# A minibinder for a tardigrade RlpA-like protein

The target was the RlpA-like protein double-psi beta-barrel domain-containing protein from Hypsibius exemplaris.

Target sequence: MGACGKVNSDSELVAAVSTAVYGRDANPNNAAICGQCALVRHGNGKSVKVTIVDKCMACKLDDIDLSPTAFAQLAEHARGRIPVSWSIVSR

Starting binder: GPPKSNDDLAHYVSDDGRAEVVIFRVENEDMSPSDEYRAFVYVDDDGERRSPALSARSRAAALRKAERVLRRFGLRLA

This is the structural model for those sequences.
């Protein structure tokens, strides 16, 4: 169960963001960032749109921790950690 | 403190850590920048105090909206 209070599977395009972006309350389910979409780009020209559903305690301010399925849209899993840029996507 | 130098994200924190604001420049689905900025405000007031996301047409306007929220709690960004 993620910090937004939902159960998400590895097959979903979802992500976690830093505590600074998410917020630091004791009950995280009501964070305004929950359900916002982010567009994530890698330098190879690939991108993926993800839904923000969780917080990442180990992340730096603008890190984003992608589900396995979302990561696979950008790169081989063997690469582990890749540089990305991302921001909130307008509907 | 001063914002981070990420073109798509600005981060502001009060000196005592009780308030944080992040402001994104919103992207269109085609990856072009839009004219929308979206601010997310957190206030540590002995409970959850994150406001709904605030929208504005400039970073400065988004920041002013966030500061209006913080004034309700007697707080200022550093």
């Amino acid at each position: 169960m993620g910090a937004c209070g939902k159960v998400n599977s590895d097959s979903e395009l979802v992500a976690a963001v830093s505590t600074a972006v998410y917020g630091r309350d004791a009950n995280p389910n009501n964070a305004a960032i929950c359900g916002q979409c982010a567009l994530v780009r890698h330098g190879n020209g690939k991108s993926v749109k993800v839904t923000i559903v969780d917080k990442c305690m180990a992340c730096k301010l603008d890190d984003i921790d992608l589900s396995p399925t979302a990561f696979a849209q950008l790169a081989e899993h063997a690469r582990g950690r890749i540089p990305v840029s991302w921001s909130i996507v307008s509907r | 403190g001063p914002p981070k130098s990420n073109d798509d994200l600005a981060h502001y924190v009060s000196d005592d850590g009780r308030a944080e604001v992040v402001i994104f420049r919103v992207e269109n689905e085609d990856m072009s920048p839009s004219d929308e900025y979206r601010a997310f405000v957190y206030v540590d007031d002995d409970g959850e105090r994150r406001s709904p996301a605030l929208s504005a047409r400039s970073r400065a306007a988004a920041l002013r909206k966030a500061e209006r929220v913080l004034r309700r709690f007697g707080l200022r960004l550093a």

Every structure and binding effect you will meet here was computed rather than measured.

## The binder's middle strands

We began in the binder's second strand: with F24E introduced, the predicted verdict for binding was severe impairment. The phenylalanine had rested against the target's V21, W86, S87 and I88, and the variant could not be placed reliably. Burying a charge in that largely hydrophobic patch was probably too costly.

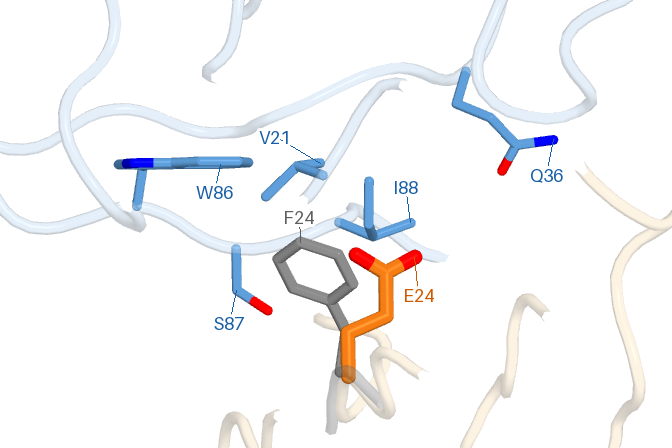
F24E overlaid on the earlier pose near target V21, W86 and I88, with the old side chain gray, the new one orange and target residues blue. Throughout, dashed lines are the polar contacts of just the one model drawn; the text goes by what most predictions agree on, which may be fewer bonds.

The predicted affinity conferred by E36Q trailed that of the running best, still the starting design. This third-strand glutamate had only grazed the target's S90, yet neutralizing it left the binding position uncertain. So faint a contact did not explain the result.

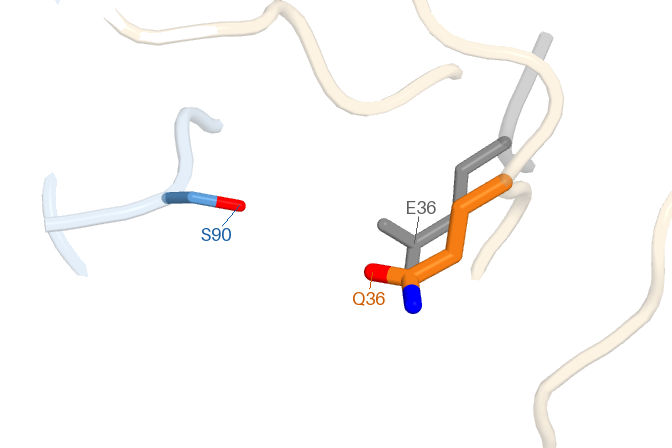
E36Q beside target S90.

Next came R38L, and the computed verdict was detrimental. The arginine, also in the third strand, had hydrogen-bonded to the target's Q36 and leaned on its I88. Leucine cannot make that bond, which may be why no dependable complex emerged.

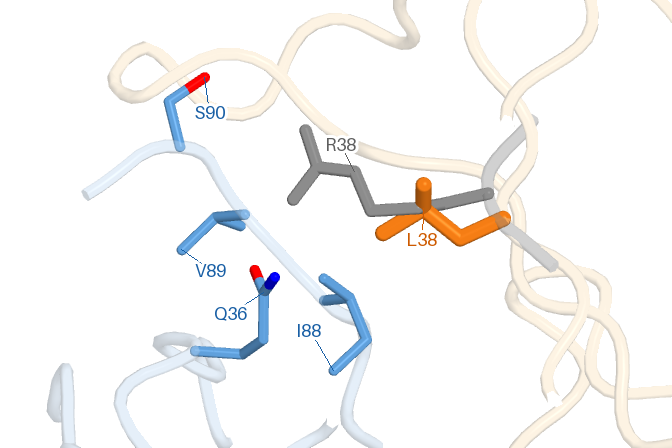
R38L near target Q36 and I88.

F40M, the prediction suggested, rendered the binder less potent at binding than the running best. Further along the same strand, the ring had covered the target's A32, I33 and Q36. With methionine the placement became doubtful, so a flexible hydrophobic chain seemed a poor substitute for a flat ring.

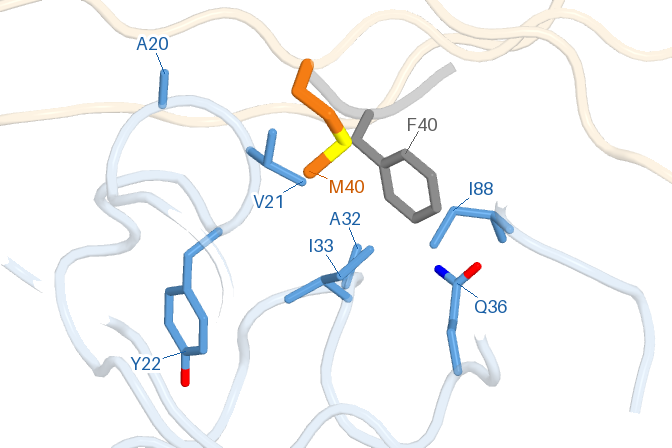
F40M among target A32, I33 and Q36.

Judged against the running best, the Y42W variant's modelled hold was firmer. Tyrosine had lain along the target's G23, R24 and D25, hydrogen-bonding to the R24 backbone. Tryptophan gave up the bond but kept the packing, and its broader ring perhaps covered this loop better in that pose. We carried Y42W forward.

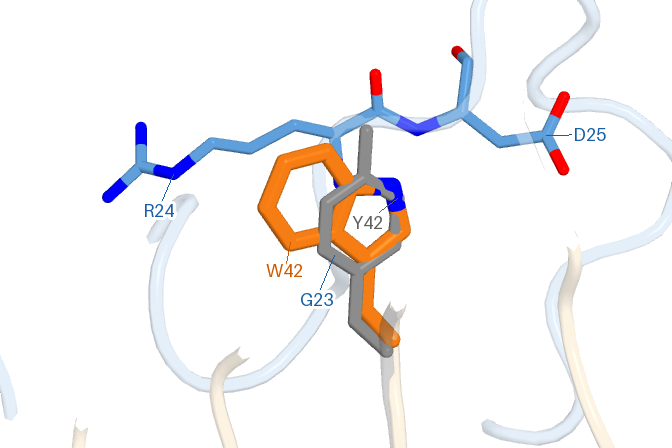
Y42W against target G23, R24 and D25.

## The loops and outer strands

With E27R+S51D+P52Y introduced, the predicted verdict was improvement. In the loop after the binder's second strand, R27 kept packing against the target's S87 and pairing with its I88 backbone, but lost glutamate's salt bridge to target R41 and the backbone bond to target S90. In the fourth strand, D51 hydrogen-bonded to the backbone of target A32, which serine had only brushed; Y52, like the proline before it, hardly reached that residue.

Meanwhile, the binder's S5 gained a backbone bond to target W86, and its N6 one to target D62. No change could be credited alone, and all three joined the running best.

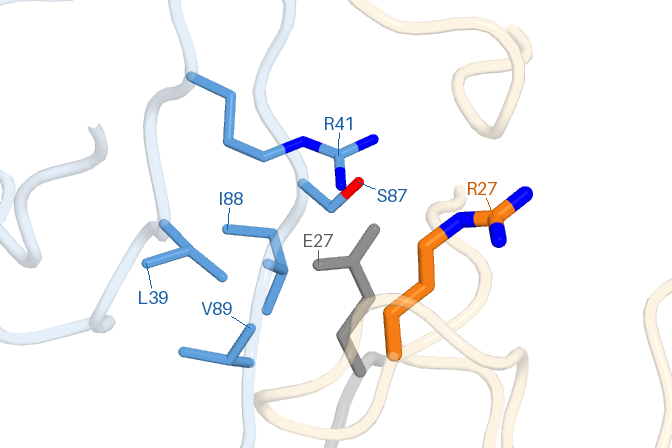
E27R near target R41, S87 and I88.

The affinity expected from D8T trailed that of the running best. In the binder's N-terminal loop, aspartate had hydrogen-bonded to the target's S87, whereas threonine merely packed there. The newly gained backbone bonds of binder S5 and N6 also disappeared, suggesting that the aspartate helped position the loop.

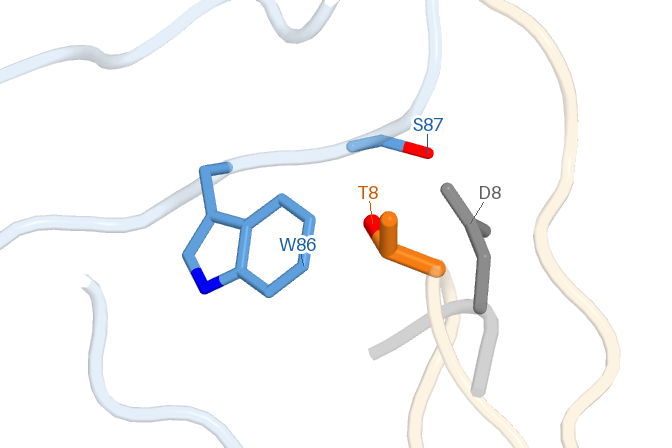
D8T beside target W86 and S87.

For N6M+E36Y+R38L, the computed verdict was strongly detrimental. The binder's N6 had hydrogen-bonded with target D62 and W86; methionine only skimmed D62. Y36 found no lasting partner, and L38 again gave up the bond to target Q36. Stripping polar anchors from separate regions probably hurt, though only R38L had been tried alone.

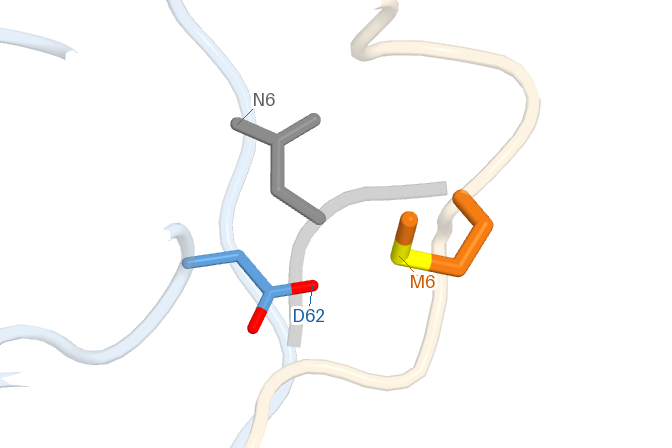
N6M near target D62, with the old binder overlaid on the new pose.

L9W was predicted to make the binder far less potent than the running best. Both side chains, in the first strand, packed against the target's L61 and D62, but with tryptophan the binder's S5 and N6 lost their backbone bonds. The larger ring may have crowded the neighboring loop out of place.

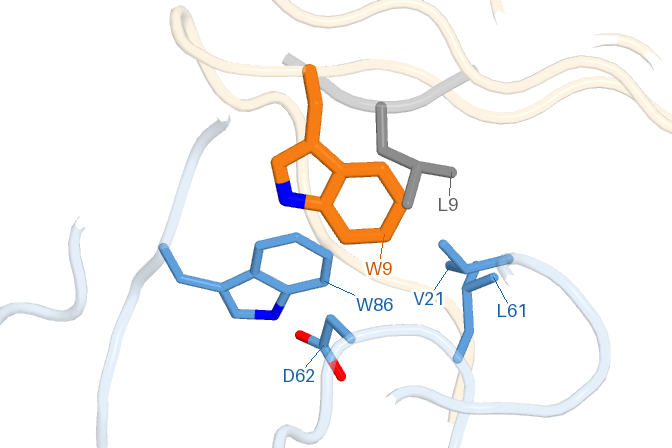
L9W among target V21, L61, D62 and W86.

Judged against the running best, the modelled hold of E29R+F40Q+D51E was much looser, and no trustworthy arrangement was found. The binder's E29 had formed a salt bridge with target K49, which arginine would repel. Glutamine removed the ring from target A32, I33 and Q36, while glutamate lengthened the side chain bonded to the A32 backbone. Any of these could have contributed.

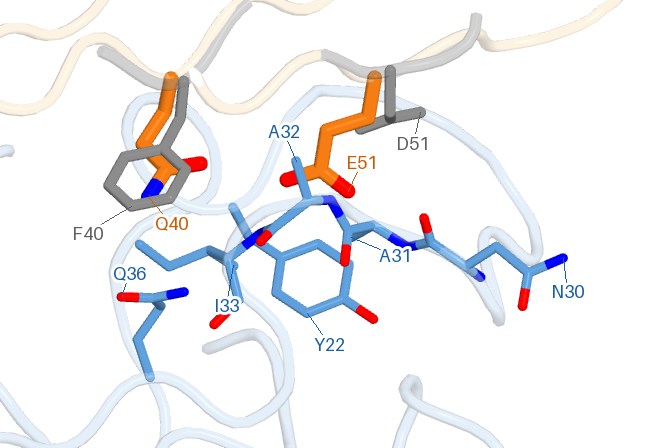
F40Q and D51E overlaid on the earlier pose near target A32, I33 and Q36.

With E29S introduced on its own, the predicted verdict was severe impairment. Short, neutral serine traded this loop's salt bridge for glancing contact with the target's K49, S90 and R91, and the binder's distant S5 also lost its grip. The charge pair apparently mattered.

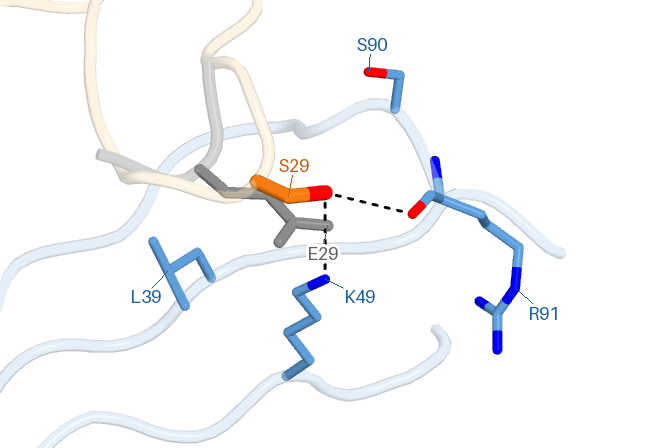
E29S near target K49, S90 and R91.

The computed affinity of E20Y+R27Y+E36W fell far behind the running best, with no credible docking. E20Y removed a second-strand salt bridge to the target's R24. R27Y altered the residue paired with the target's I88 backbone, and E36W added bulk near its S90. The lost charge pair was a plausible cause, but was never tested separately.

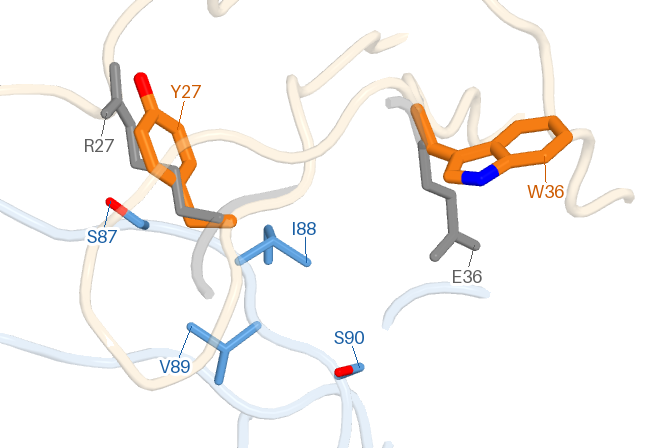
R27Y and E36W near target S87, I88 and S90.

## The N-terminal loop and the hydrophobic contacts

For K4T, the computed verdict was beneficial. Lysine had made only passing contact with the target's D62 and S85. Threonine settled against its D63 and V84, and the binder's S5 gained a backbone bond to that valine. Threonine favors an extended backbone, which may have helped the loop align with the target. K4T stayed in the running best.

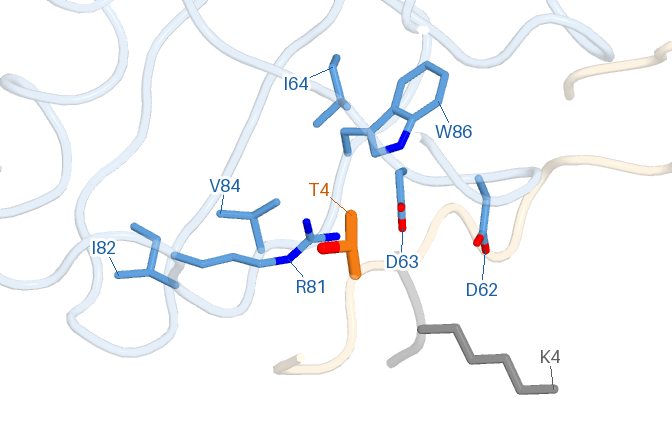
K4T near target D62, D63 and V84, with the old binder overlaid on the new pose.

F40A, by prediction, left the binder far less potent than the running best. Instead of covering the target's A32, I33 and Q36, alanine scarcely reached its A20, V21 and A32. The binder's first strand also shifted, with L9 leaving target L61, as though the interface had rearranged around the gap.

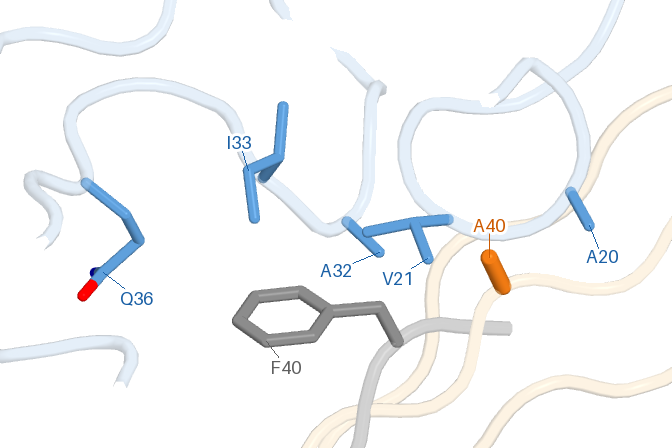
F40A among target A20, V21, A32, I33 and Q36.

Judged against the running best, V26L had a much looser predicted hold. Valine, just beyond the second strand, had packed against the target's I88 and V89; leucine kept only I88. The compact, beta-branched shape may have fitted better, although this small contact loss hardly accounted for so large a drop.

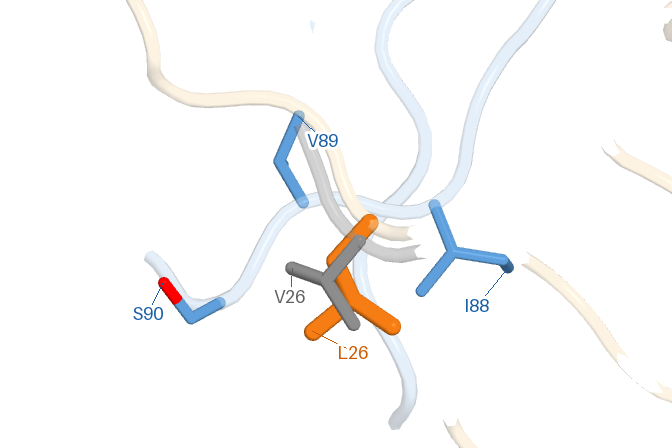
V26L beside target I88, V89 and S90.

With N6G+L9I+E36W introduced, the modelled verdict was severe impairment. Glycine kept a backbone bond to the target's D62 but lost asparagine's contacts with its W86. Isoleucine exchanged target L61 for W86, and the binder's W36 found no stable partner. The N-terminus made new contacts, but binder S5 and D8 lost their bonds to target W86 and S87, probably a poor trade.

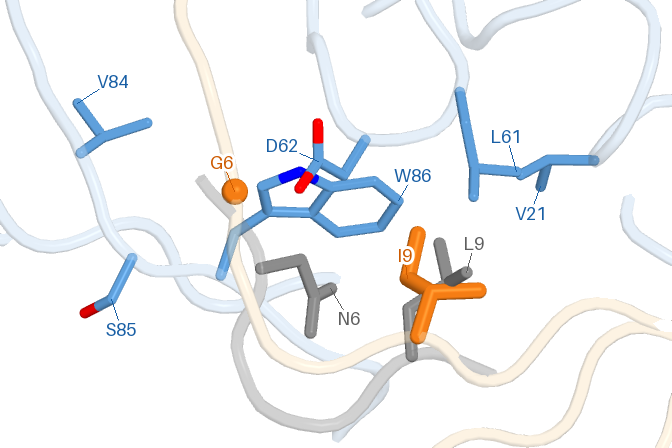
N6G and L9I near target L61, D62 and W86, with the old binder overlaid on the new pose.

The predicted affinity conferred by F40V trailed the running best by a wide margin. Valine lost the ring's packing and only brushed the target's A20, V21 and G23, while the binder's F24 slipped off target V21 and W86. As with methionine and alanine, being hydrophobic was seemingly not enough.

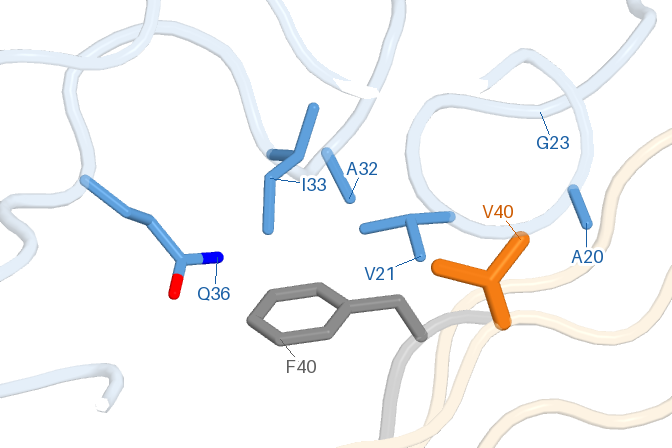
F40V among target A20, V21, G23, A32 and I33.

For the reversion W42Y, the computed verdict was beneficial. By then, tryptophan packed only against the target's R24. Tyrosine took up a different position from its original one, lying along target V21, Y22 and G23 and hydrogen-bonding to the V21 backbone. The preferred ring thus seemed to depend on the surrounding sequence and pose. We kept tyrosine.

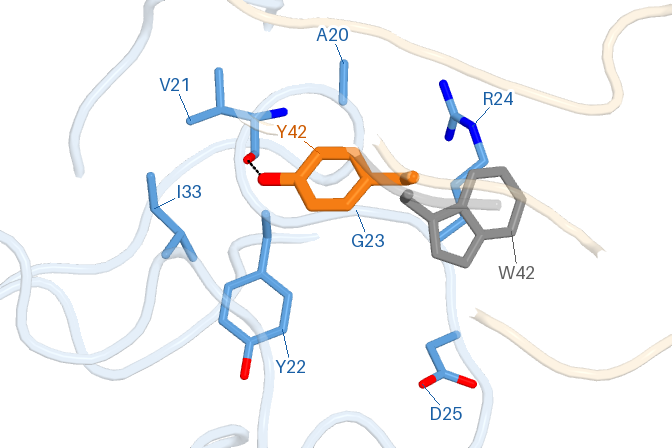
W42Y near target V21, Y22, G23 and R24.

N6D was predicted to render the binder less potent than the running best. Asparagine had engaged the target's D62 and W86, but aspartate made no persistent contact, and binder S5 and D8 lost hydrogen bonds too. Aspartate lacks the amide's hydrogen-bond donor and may also have been repelled by target D62.

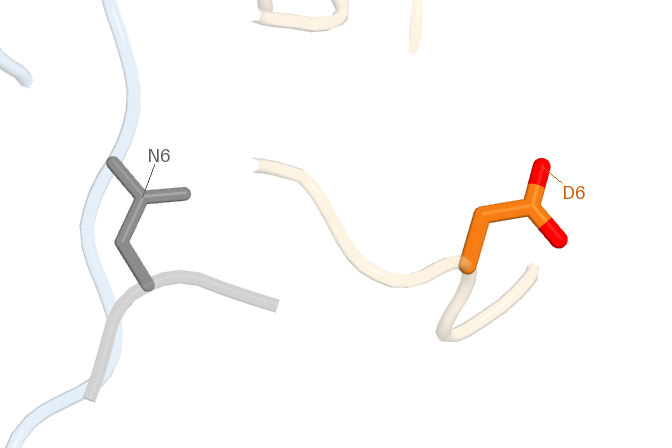
N6D, with the old binder overlaid on the new pose.

## The whole interface

The best design overall carried K4T+E27R+S51D+P52Y, with position 42 back at tyrosine. It was predicted to bind far better than the start, through a confidently modelled interface.

Final binder: GPPTSNDDLAHYVSDDGRAEVVIFRVRNEDMSPSDEYRAFVYVDDDGERRDYALSARSRAAALRKAERVLRRFGLRLA

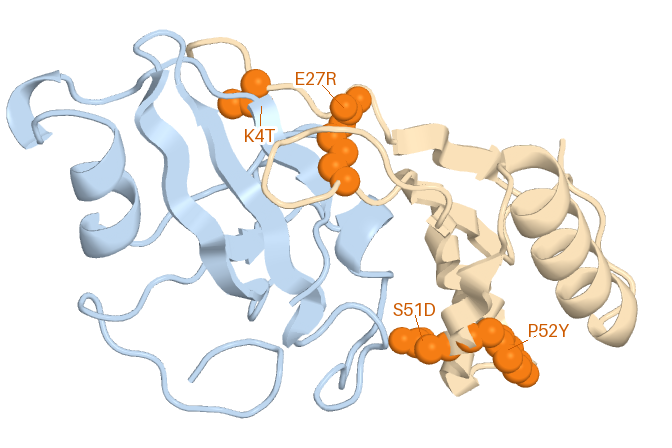
The final complex, with the target pale blue, the binder pale orange and side chains that differ from the start as orange spheres.

So what did this target want? The predictions favored a closely fitted hydrophobic center: binder F24 against target V21, W86 and I88, and binder F40 over target A32, I33 and Q36. Beside them, they favored leucine at binder position 9, valine at 26, and an aromatic ring at 42, best as tyrosine in the final setting.

Around that center, they favored an N-terminal loop paired with the backbone of target V84 and W86, supported by binder T4, N6 and D8. Binder E29 to target K49 and binder R38 to target Q36 were polar links worth preserving. The salt bridge from binder E20 to target R24 and the bond from binder D51 to target A32 also persisted, though neither was tested alone.

The changes to avoid, on these predictions, were a charge at binder positions 6 or 24, losing the ring at 40, larger side chains at 9 or 26, and neutralizing 29 or 38. Even the binder's E36, with almost no target contact, was best left alone.